The target was a copper amine oxidase N-terminal domain-containing protein from Monoglobus pectinilyticus, possibly represented here by a single domain. The site comprised several β-strands and adjoining loops, which an 88-residue minibinder engaged through its second and third helices. All structures and binding effects reported here were computed rather than measured.

Target sequence: MMLPMDEIYKYIGAKTIDWNNEYKSIAMEYNGNYIYMMLDNKGIIVNGESYDMGYPMTMIDDVAYVPLTAIEMTITQNVTWNGEQYRIDIN

Starting binder sequence: SLEEEAEEAIRRLERLAERLLREAEEAGGTKPAIEAAVRRIYRAVKASMERVLPRARSEEQRERIRMRFLRRGFRAMHPGMPALLAAQ

In silico complex, binder last:
């Protein structure tokens, strides 16, 4: 399941630190954690440790999307997406 | 001033980061070596912020300094980030 990155990370309270157009990468801070992802790459780095999101951050019509696993790894908890309520539920 | 002190601390972090990432490359540039370097840089940034930020005189000054640490700290770590993902 893919979610709009900017909206979802803003929703959970993350701050964008930098977007690098050369590498097509985003750096964010969430609750003291540094988060790094690259377009078309399945990896996510959280505080220097890399994880596999299972599906890459993907750009569609100039909107970046991330899999739900990216959010789980960012907050280090399992989550459920409620599309009808436009809500992320922490399990 | 606190902002001058923060700037000096950030410059020390940048030199530390450069050194640690260079050492990781010299050790072979492996995923574990790069991860270790990035984690040490991250921890140093956090520790330095914890020494400086409580002394801010306003929330505005605190957030301004905090964002400087975060932005400069990320830039210092960035050479390791693409390499770490490519090593996967």
């Amino acid at each position: 399941m893919m979610l709009p990155m900017d909206e979802i990370y803003k929703y959970i309270g993350a701050k964008t630190i930098d977007w690098n157009n050369e590498y097509k990468s985003i750096a964010m801070e969430y609750n003291g954690n540094y988060i790094y992802m690259m377009l078309d790459n399945k990896g996510i780095i959280v505080n220097g440790e890399s994880y596999d999101m299972g599906y890459p951050m993907t750009m569609i019509d100039d909107v970046a999307y991330v899999p739900l696993t990216a959010i789980e790894m960012t907050i280090t908890q399992n989550v459920t997406w409620n599309g009808e309520q436009y809500r992320i539920d922490i399990n | 001033s606190l902002e001058e002190e923060a700037e000096e601390a950030i410059r020390r972090l940048e030199r530390l980061a450069e050194r640690l990432l260079r050492e990781a490359e010299e050790a072979g540039g492996t995923k574990p070596a790069i991860e270790a370097a990035v984690r040490r840089i991250y921890r140093a940034v956090k520790a330095s912020m914890e020494r400086v930020l409580p002394r801010a005189r306003s929330e505005e000054q605190r957030e301004r300094i905090r964002m400087r640490f975060l932005r400069r700290g990320f830039r210092a770590m960035h050479p390791g980030m693409p390499a770490l993902l490519a090593a996967q």

Each mutant was made from, and compared with, the current lead, initially the starting binder. All substitutions were in the binder.

Predicted affinity after substitution of Leu85 to Glu was reduced. In helix 3, Leu85 had packed against target Tyr36, Met38, Asn41, Gly43 and Ile45. The mutant could not be placed reliably on the target, but a carboxylate would probably be costly to bury in this largely nonpolar patch.

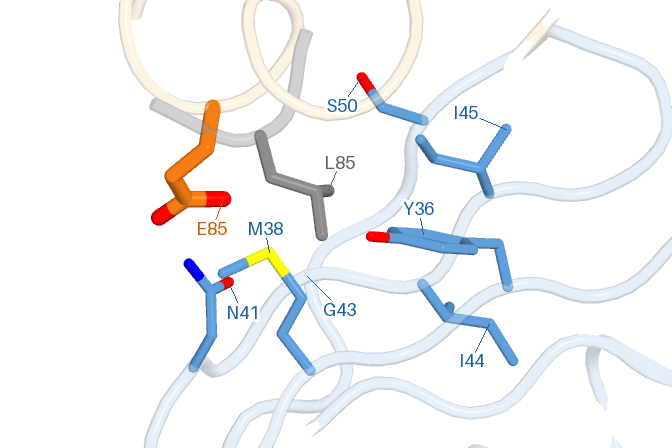
Leu85 to Glu near target Tyr36, Met38 and Ile45, with the mutant overlaid on the earlier pose (old side chain gray, new orange, target residues blue). Dashes in these pictures mark polar contacts in a single prediction; the discussion ignores those that don't recur across predictions.

The mutant combining Glu35 to Gln and Pro82 to Ala far outperformed the current lead in predicted binding and replaced it. In helix 2, Glu35 had hydrogen-bonded to target Ser50, whereas Gln35 bonded to the target Gly48 backbone. In helix 3, Ala82 kept the proline's contact with target Tyr23 but not Tyr36. Binder Arg71 gained a hydrogen bond to the target Ile17 backbone, and binder Arg75 a salt bridge with target Asp18. Removing a charge near target Glu49 or a proline from a helix could have helped, but neither substitution was tested alone.

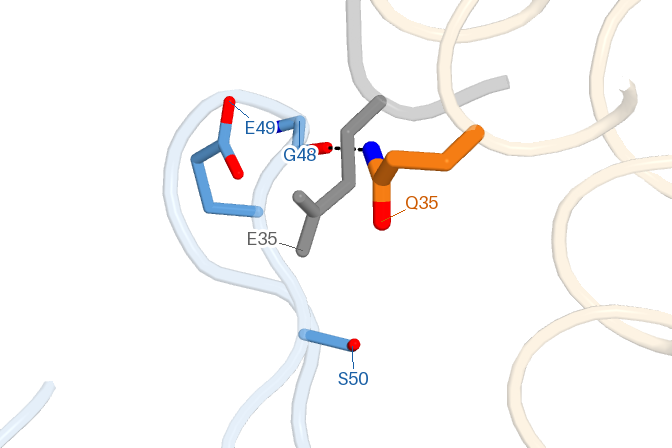
Glu35 to Gln beside target Gly48, Glu49 and Ser50.

Introduced into the current lead, Arg66 to Val greatly impaired modelled binding. This helix 3 arginine had formed a salt bridge with target Glu29, despite lying near the like-charged target Lys15. The short, neutral valine made no stable target contact, suggesting that the bridge outweighed the repulsion.

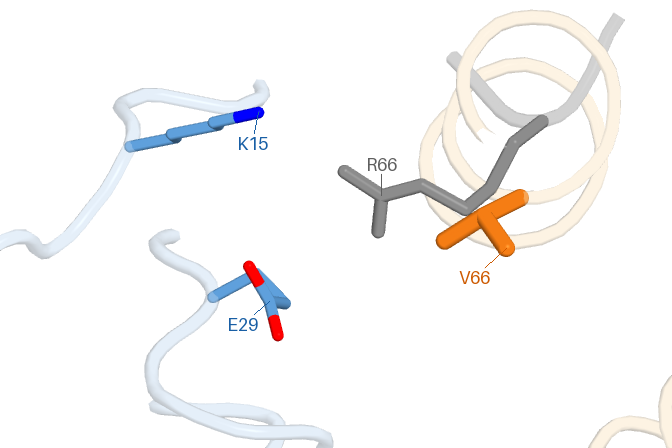
Arg66 to Val near target Lys15 and Glu29.

When His78 to Glu was examined, predicted binding was enhanced, and the mutant became the current lead. In helix 3, His78 had hydrogen-bonded to target Asp18 and Tyr36. Glu78 bonded to target Asn20, Ser25 and Tyr36 and preserved the packing against target Asn20, Tyr23 and Tyr36. Its ability to accept hydrogen bonds apparently compensated for the nearby negative charge of target Asp18.

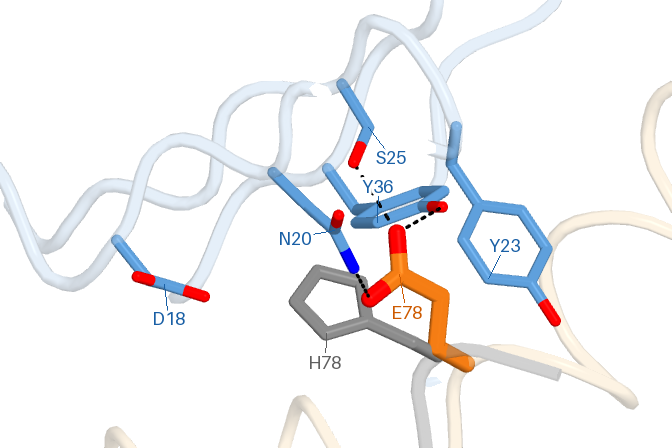
His78 to Glu among target Asp18, Asn20, Tyr23, Ser25 and Tyr36.

The Glu78 to Lys mutant was predicted to be a worse binder than the current lead. Lysine formed a salt bridge with target Asp18 but lost the glutamate's hydrogen bonds, and binder Arg75 lost its own bridge to that aspartate. Complementary charge thus seemed a poor exchange for the existing polar contacts.

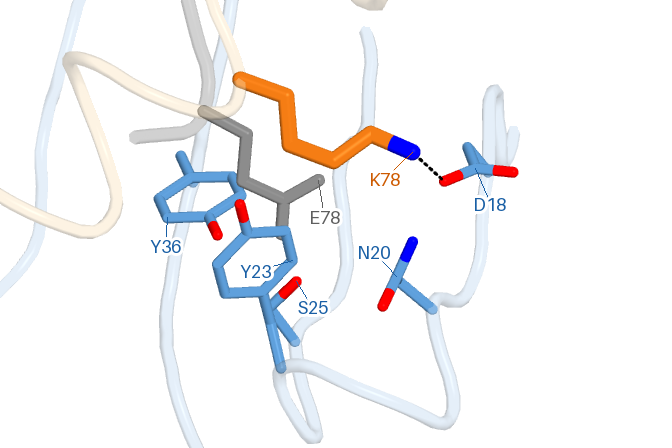
Glu78 to Lys among target Asp18, Asn20, Tyr23, Ser25 and Tyr36.

Upon substitution of Glu63 to Tyr, the complex was predicted to form about as readily. The helix 3 salt bridge to target Lys15 gave way to a glancing contact, while binder Arg66 gained a hydrogen bond to target Tyr34. The bridge appeared dispensable or readily offset.

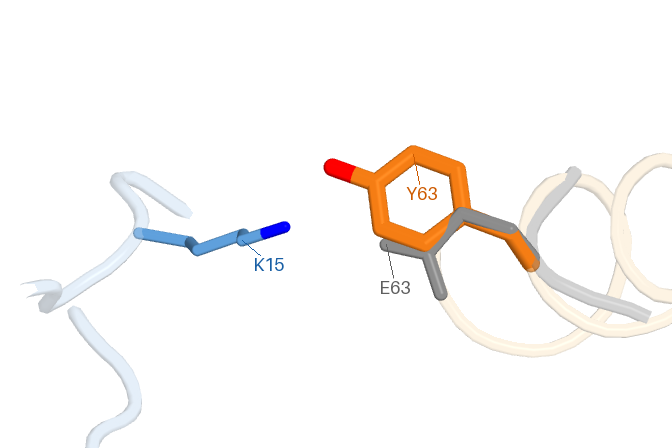
Glu63 to Tyr beside target Lys15.

Computed affinity after Glu78 to Ser was essentially unchanged. Serine retained the hydrogen bond to target Asn20 and packing on target Tyr23, but not the bonds to target Ser25 and Tyr36. Keeping the Asn20 bond without a negative charge near target Asp18 may have balanced those losses.

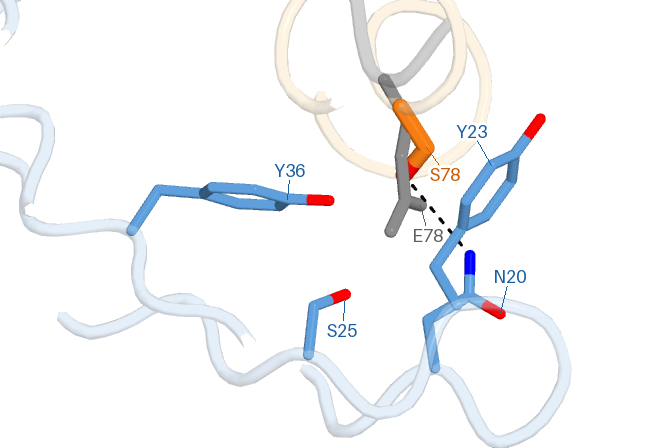
Glu78 to Ser near target Asn20, Tyr23, Ser25 and Tyr36.

The Gln35 to Val mutant roughly matched the current lead in predicted binding. Gln35 had by then hydrogen-bonded to both target Gly48 and Ser50, whereas valine only grazed Gly48. Binder Lys31 gained a bond to target Ser50, perhaps compensating.

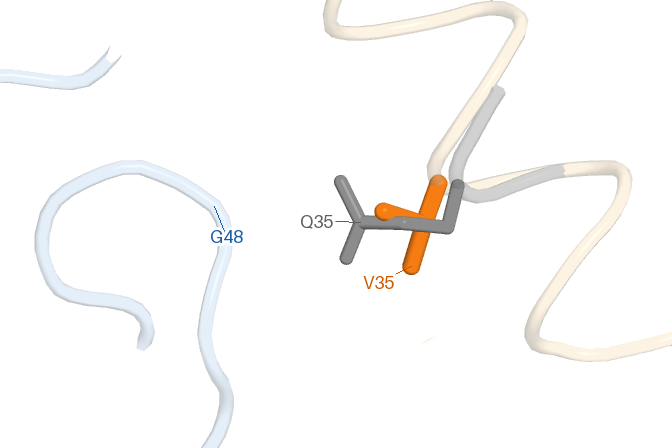
Gln35 to Val beside target Gly48, with the previous binder overlaid on the new pose.

Placed in the current lead, Ala82 to Phe impaired modelled binding. Both side chains packed against target Tyr23 and Met38, so the contacts did not explain the loss. The ring may have been too bulky for this position.

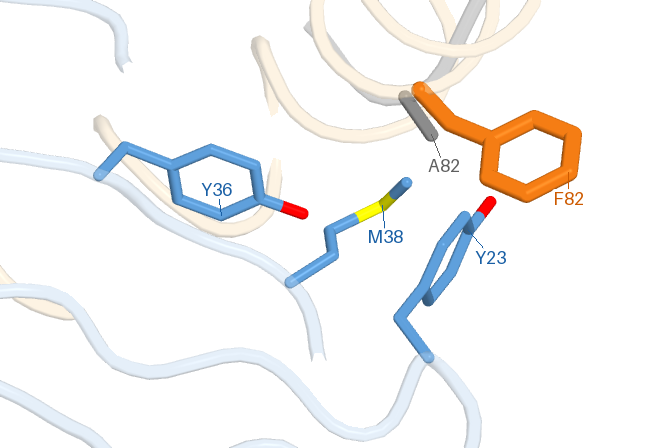
Ala82 to Phe near target Tyr23, Tyr36 and Met38.

When Arg66 to Val and Glu78 to Leu were examined together, predicted binding was greatly diminished. The salt bridge to target Glu29 disappeared, and Leu78 packed on target Asn20, Tyr23 and Tyr36 without hydrogen bonding. Because Val66 alone had been very damaging in an earlier lead, the leucine's contribution could not be assigned.

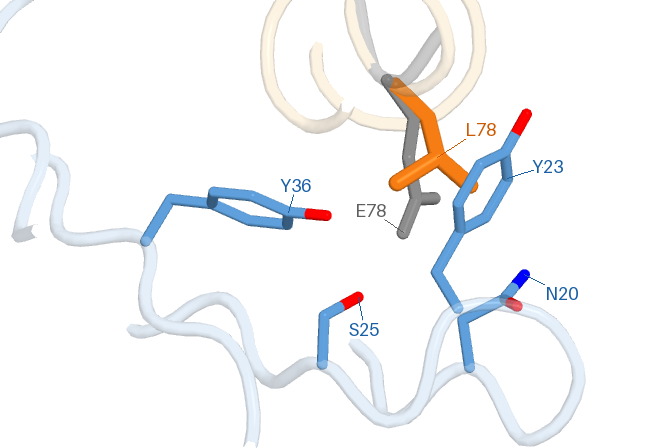
Glu78 to Leu near target Asn20, Tyr23, Ser25 and Tyr36, with the previous binder overlaid on the new pose.

The Val38 to Ala mutant was expected to bind less well than the current lead. Val38, in helix 2, had rested against target Gly48, with which alanine made no lasting contact. Binder Arg39 also lost its packing on target Glu49, and binder Tyr42 its hydrogen bond to target Asn47. Since glycine offers no side chain, the binder probably had to supply the bulk that seated this helix.

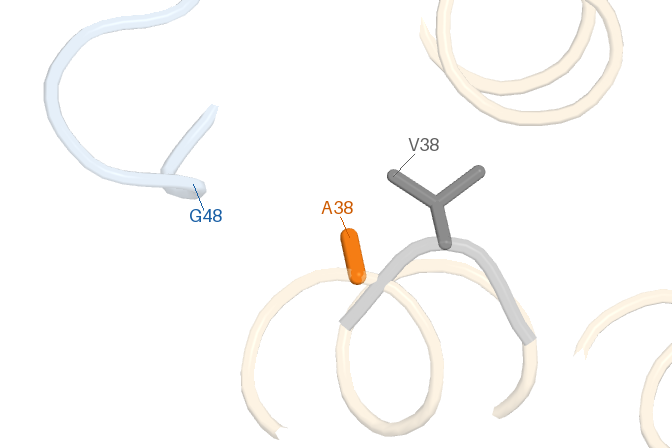
Val38 to Ala opposite target Gly48.

Upon substitution of Glu78 to Met and Met81 to Ile, the complex was predicted to form far less readily. Met78 packed on target Tyr23 and Tyr36 but made no hydrogen bonds. One helical turn away, Ile81 kept the contact with target Tyr36 and lost that with target Ile45. Either loss, or both, could have been responsible.

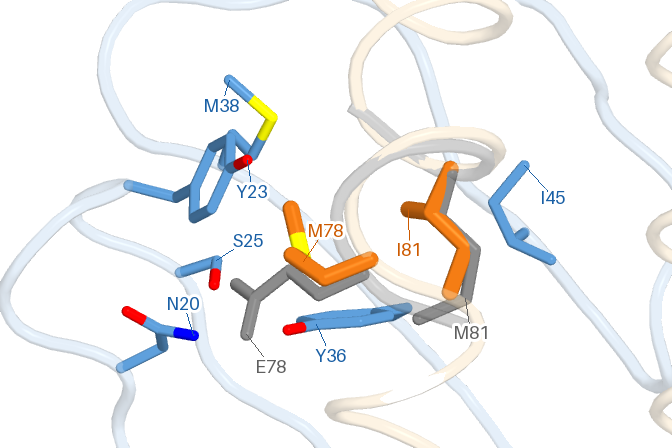
Glu78 to Met and Met81 to Ile near target Asn20, Tyr23, Tyr36 and Ile45.

Predicted affinity after Ile34 to Leu was improved, and this mutant became the current lead. Neither side chain at this helix 2 position made stable contact with the target, although binder Gln35 gained packing on target Glu49. The effect was presumably indirect, perhaps reflecting leucine's greater helix propensity or altered packing within the binder.

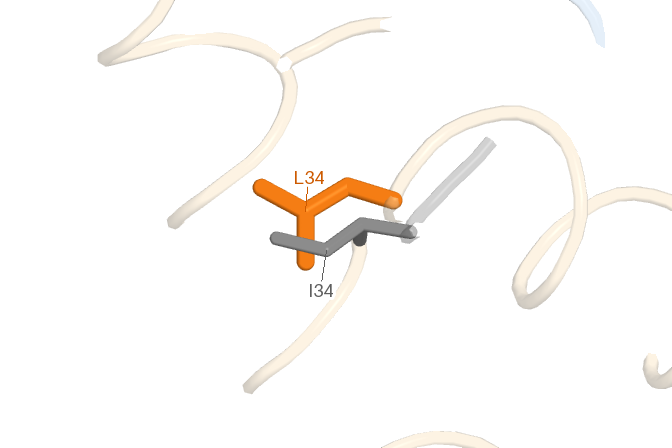
Ile34 to Leu, with no target residue near enough to be shown.

The Gln88 to Leu mutant stood about level with the current lead in computed binding. The C-terminal glutamine had hydrogen-bonded to the target Tyr51 backbone, whereas leucine merely brushed target Gly43, Ser50, Tyr51 and Asp52. A bond from a probably mobile chain end appeared to contribute little.

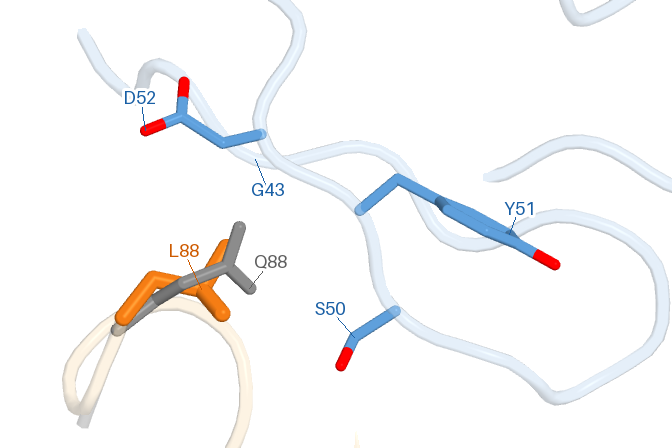
Gln88 to Leu near target Gly43, Ser50, Tyr51 and Asp52.

Introduced into the current lead, Leu85 to Phe did not appreciably alter modelled binding. Phenylalanine kept the contacts with target Tyr36, Met38, Gly43 and Ile45 and added Asn41 and Ile44. Together with the glutamate result, this suggested that nonpolar character mattered more here than extra size.

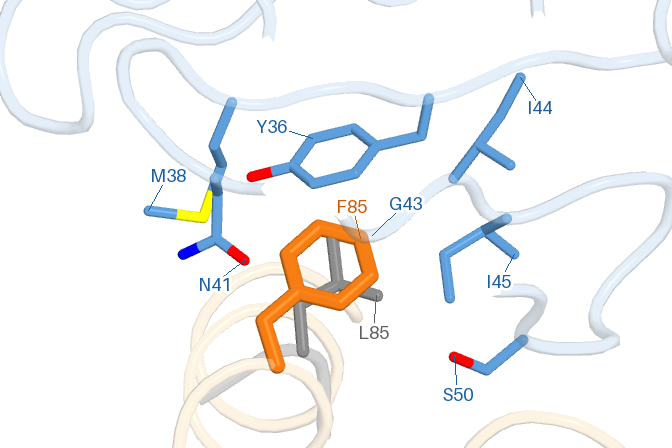
Leu85 to Phe against target Tyr36, Met38, Asn41, Gly43, Ile44 and Ile45.

When Arg71 to Leu was examined, predicted binding was largely unaffected. The helix 3 arginine had packed on target Ile17 and hydrogen-bonded to its backbone, while leucine packed on target Asp18 instead. That backbone bond therefore seemed replaceable.

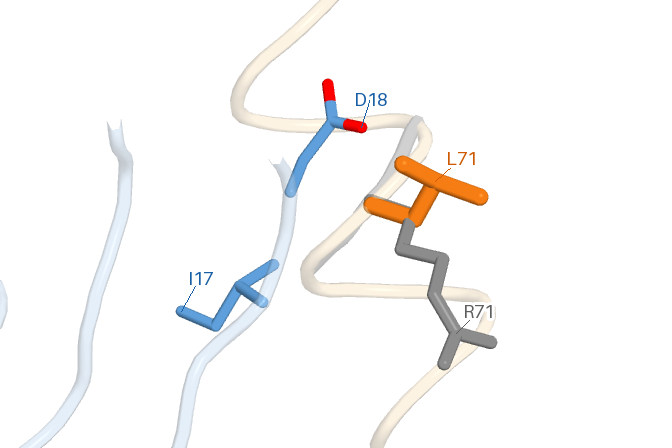
Arg71 to Leu beside target Ile17 and Asp18.

The Arg66 to Val mutant, now carrying Glu78 and Leu34, was predicted to be a worse binder than the current lead. Valine again forfeited the salt bridge to target Glu29 and made no stable contact in its place, supporting a role for that bridge across backgrounds.

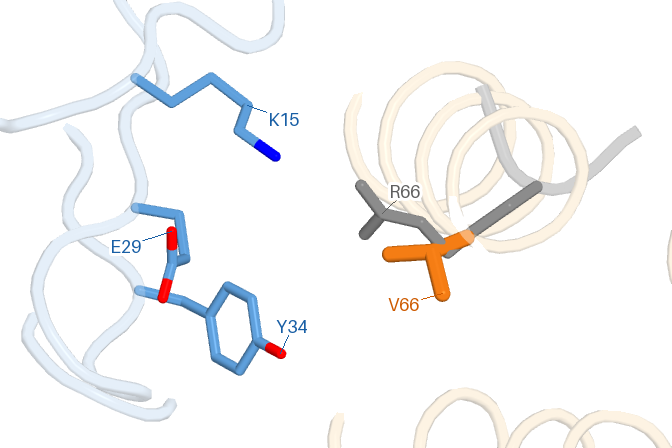
Arg66 to Val near target Lys15, Glu29 and Tyr34.

Upon substitution of Met81 to Ile alone, the complex was predicted to form about as readily. Isoleucine preserved the packing on target Tyr36 and Ile45, although binder Leu85 lost contact with both. This pointed to Met78, or the combination, as the cause of the earlier double mutant's decline, though the backgrounds differed at binder position 34.

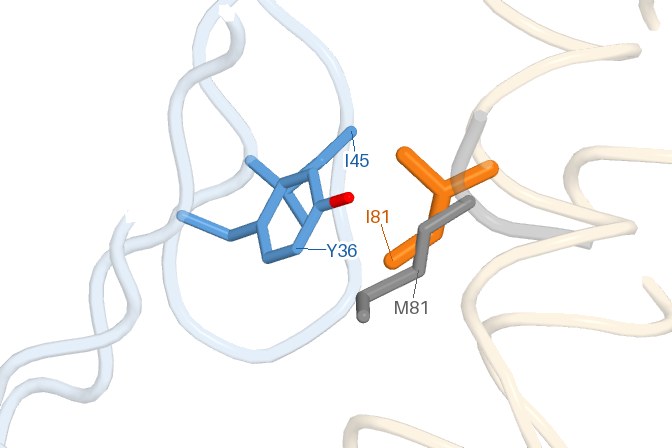
Met81 to Ile against target Tyr36 and Ile45.

Computed affinity after Lys31 to Arg was essentially unchanged. In helix 2, lysine had made only marginal contact with target Ser50, whereas arginine hydrogen-bonded to it. A bond at this periphery, probably competing with water, brought no evident benefit.

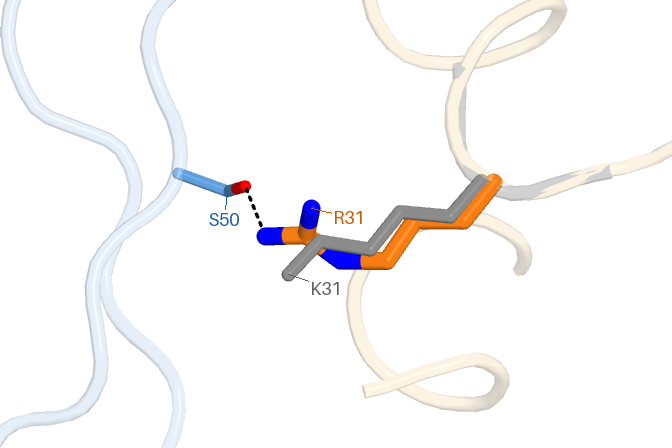
Lys31 to Arg beside target Ser50.

The best design overall carried Ile34 to Leu, Glu35 to Gln, His78 to Glu and Pro82 to Ala. Its interface was modelled with confidence, and it was predicted to bind far better than the starting binder.

Final binder sequence: SLEEEAEEAIRRLERLAERLLREAEEAGGTKPALQAAVRRIYRAVKASMERVLPRARSEEQRERIRMRFLRRGFRAMEPGMAALLAAQ

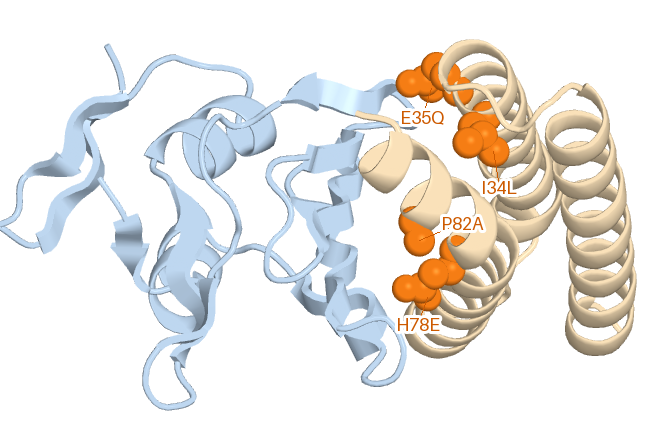
The final complex, with the target pale blue, the binder pale orange and side chains differing from the start as orange spheres.

Overall, the predictions favored a nonpolar helix 3 face over target Tyr36, Met38 and Ile45, with Leu or Phe at binder position 85, Met or Ile at 81, and a small residue at 82. Binder Leu70 and Phe74 extended that face toward target Ile17 and Tyr34, but were not varied. The favored polar contacts were binder Arg66 with target Glu29, and Glu or Ser at binder position 78, hydrogen-bonded to target Asn20. In helix 2, the predictions favored Val38 against target Gly48 and Leu34 away from the target, while the neutral Gln and Val served similarly at 35. Binder positions 31, 63, 71 and 88 tolerated the substitutions tried. The predictions argued against Glu at 85, Phe at 82, Ala at 38, loss of Arg66, and Lys or, less certainly, nonpolar residues at 78.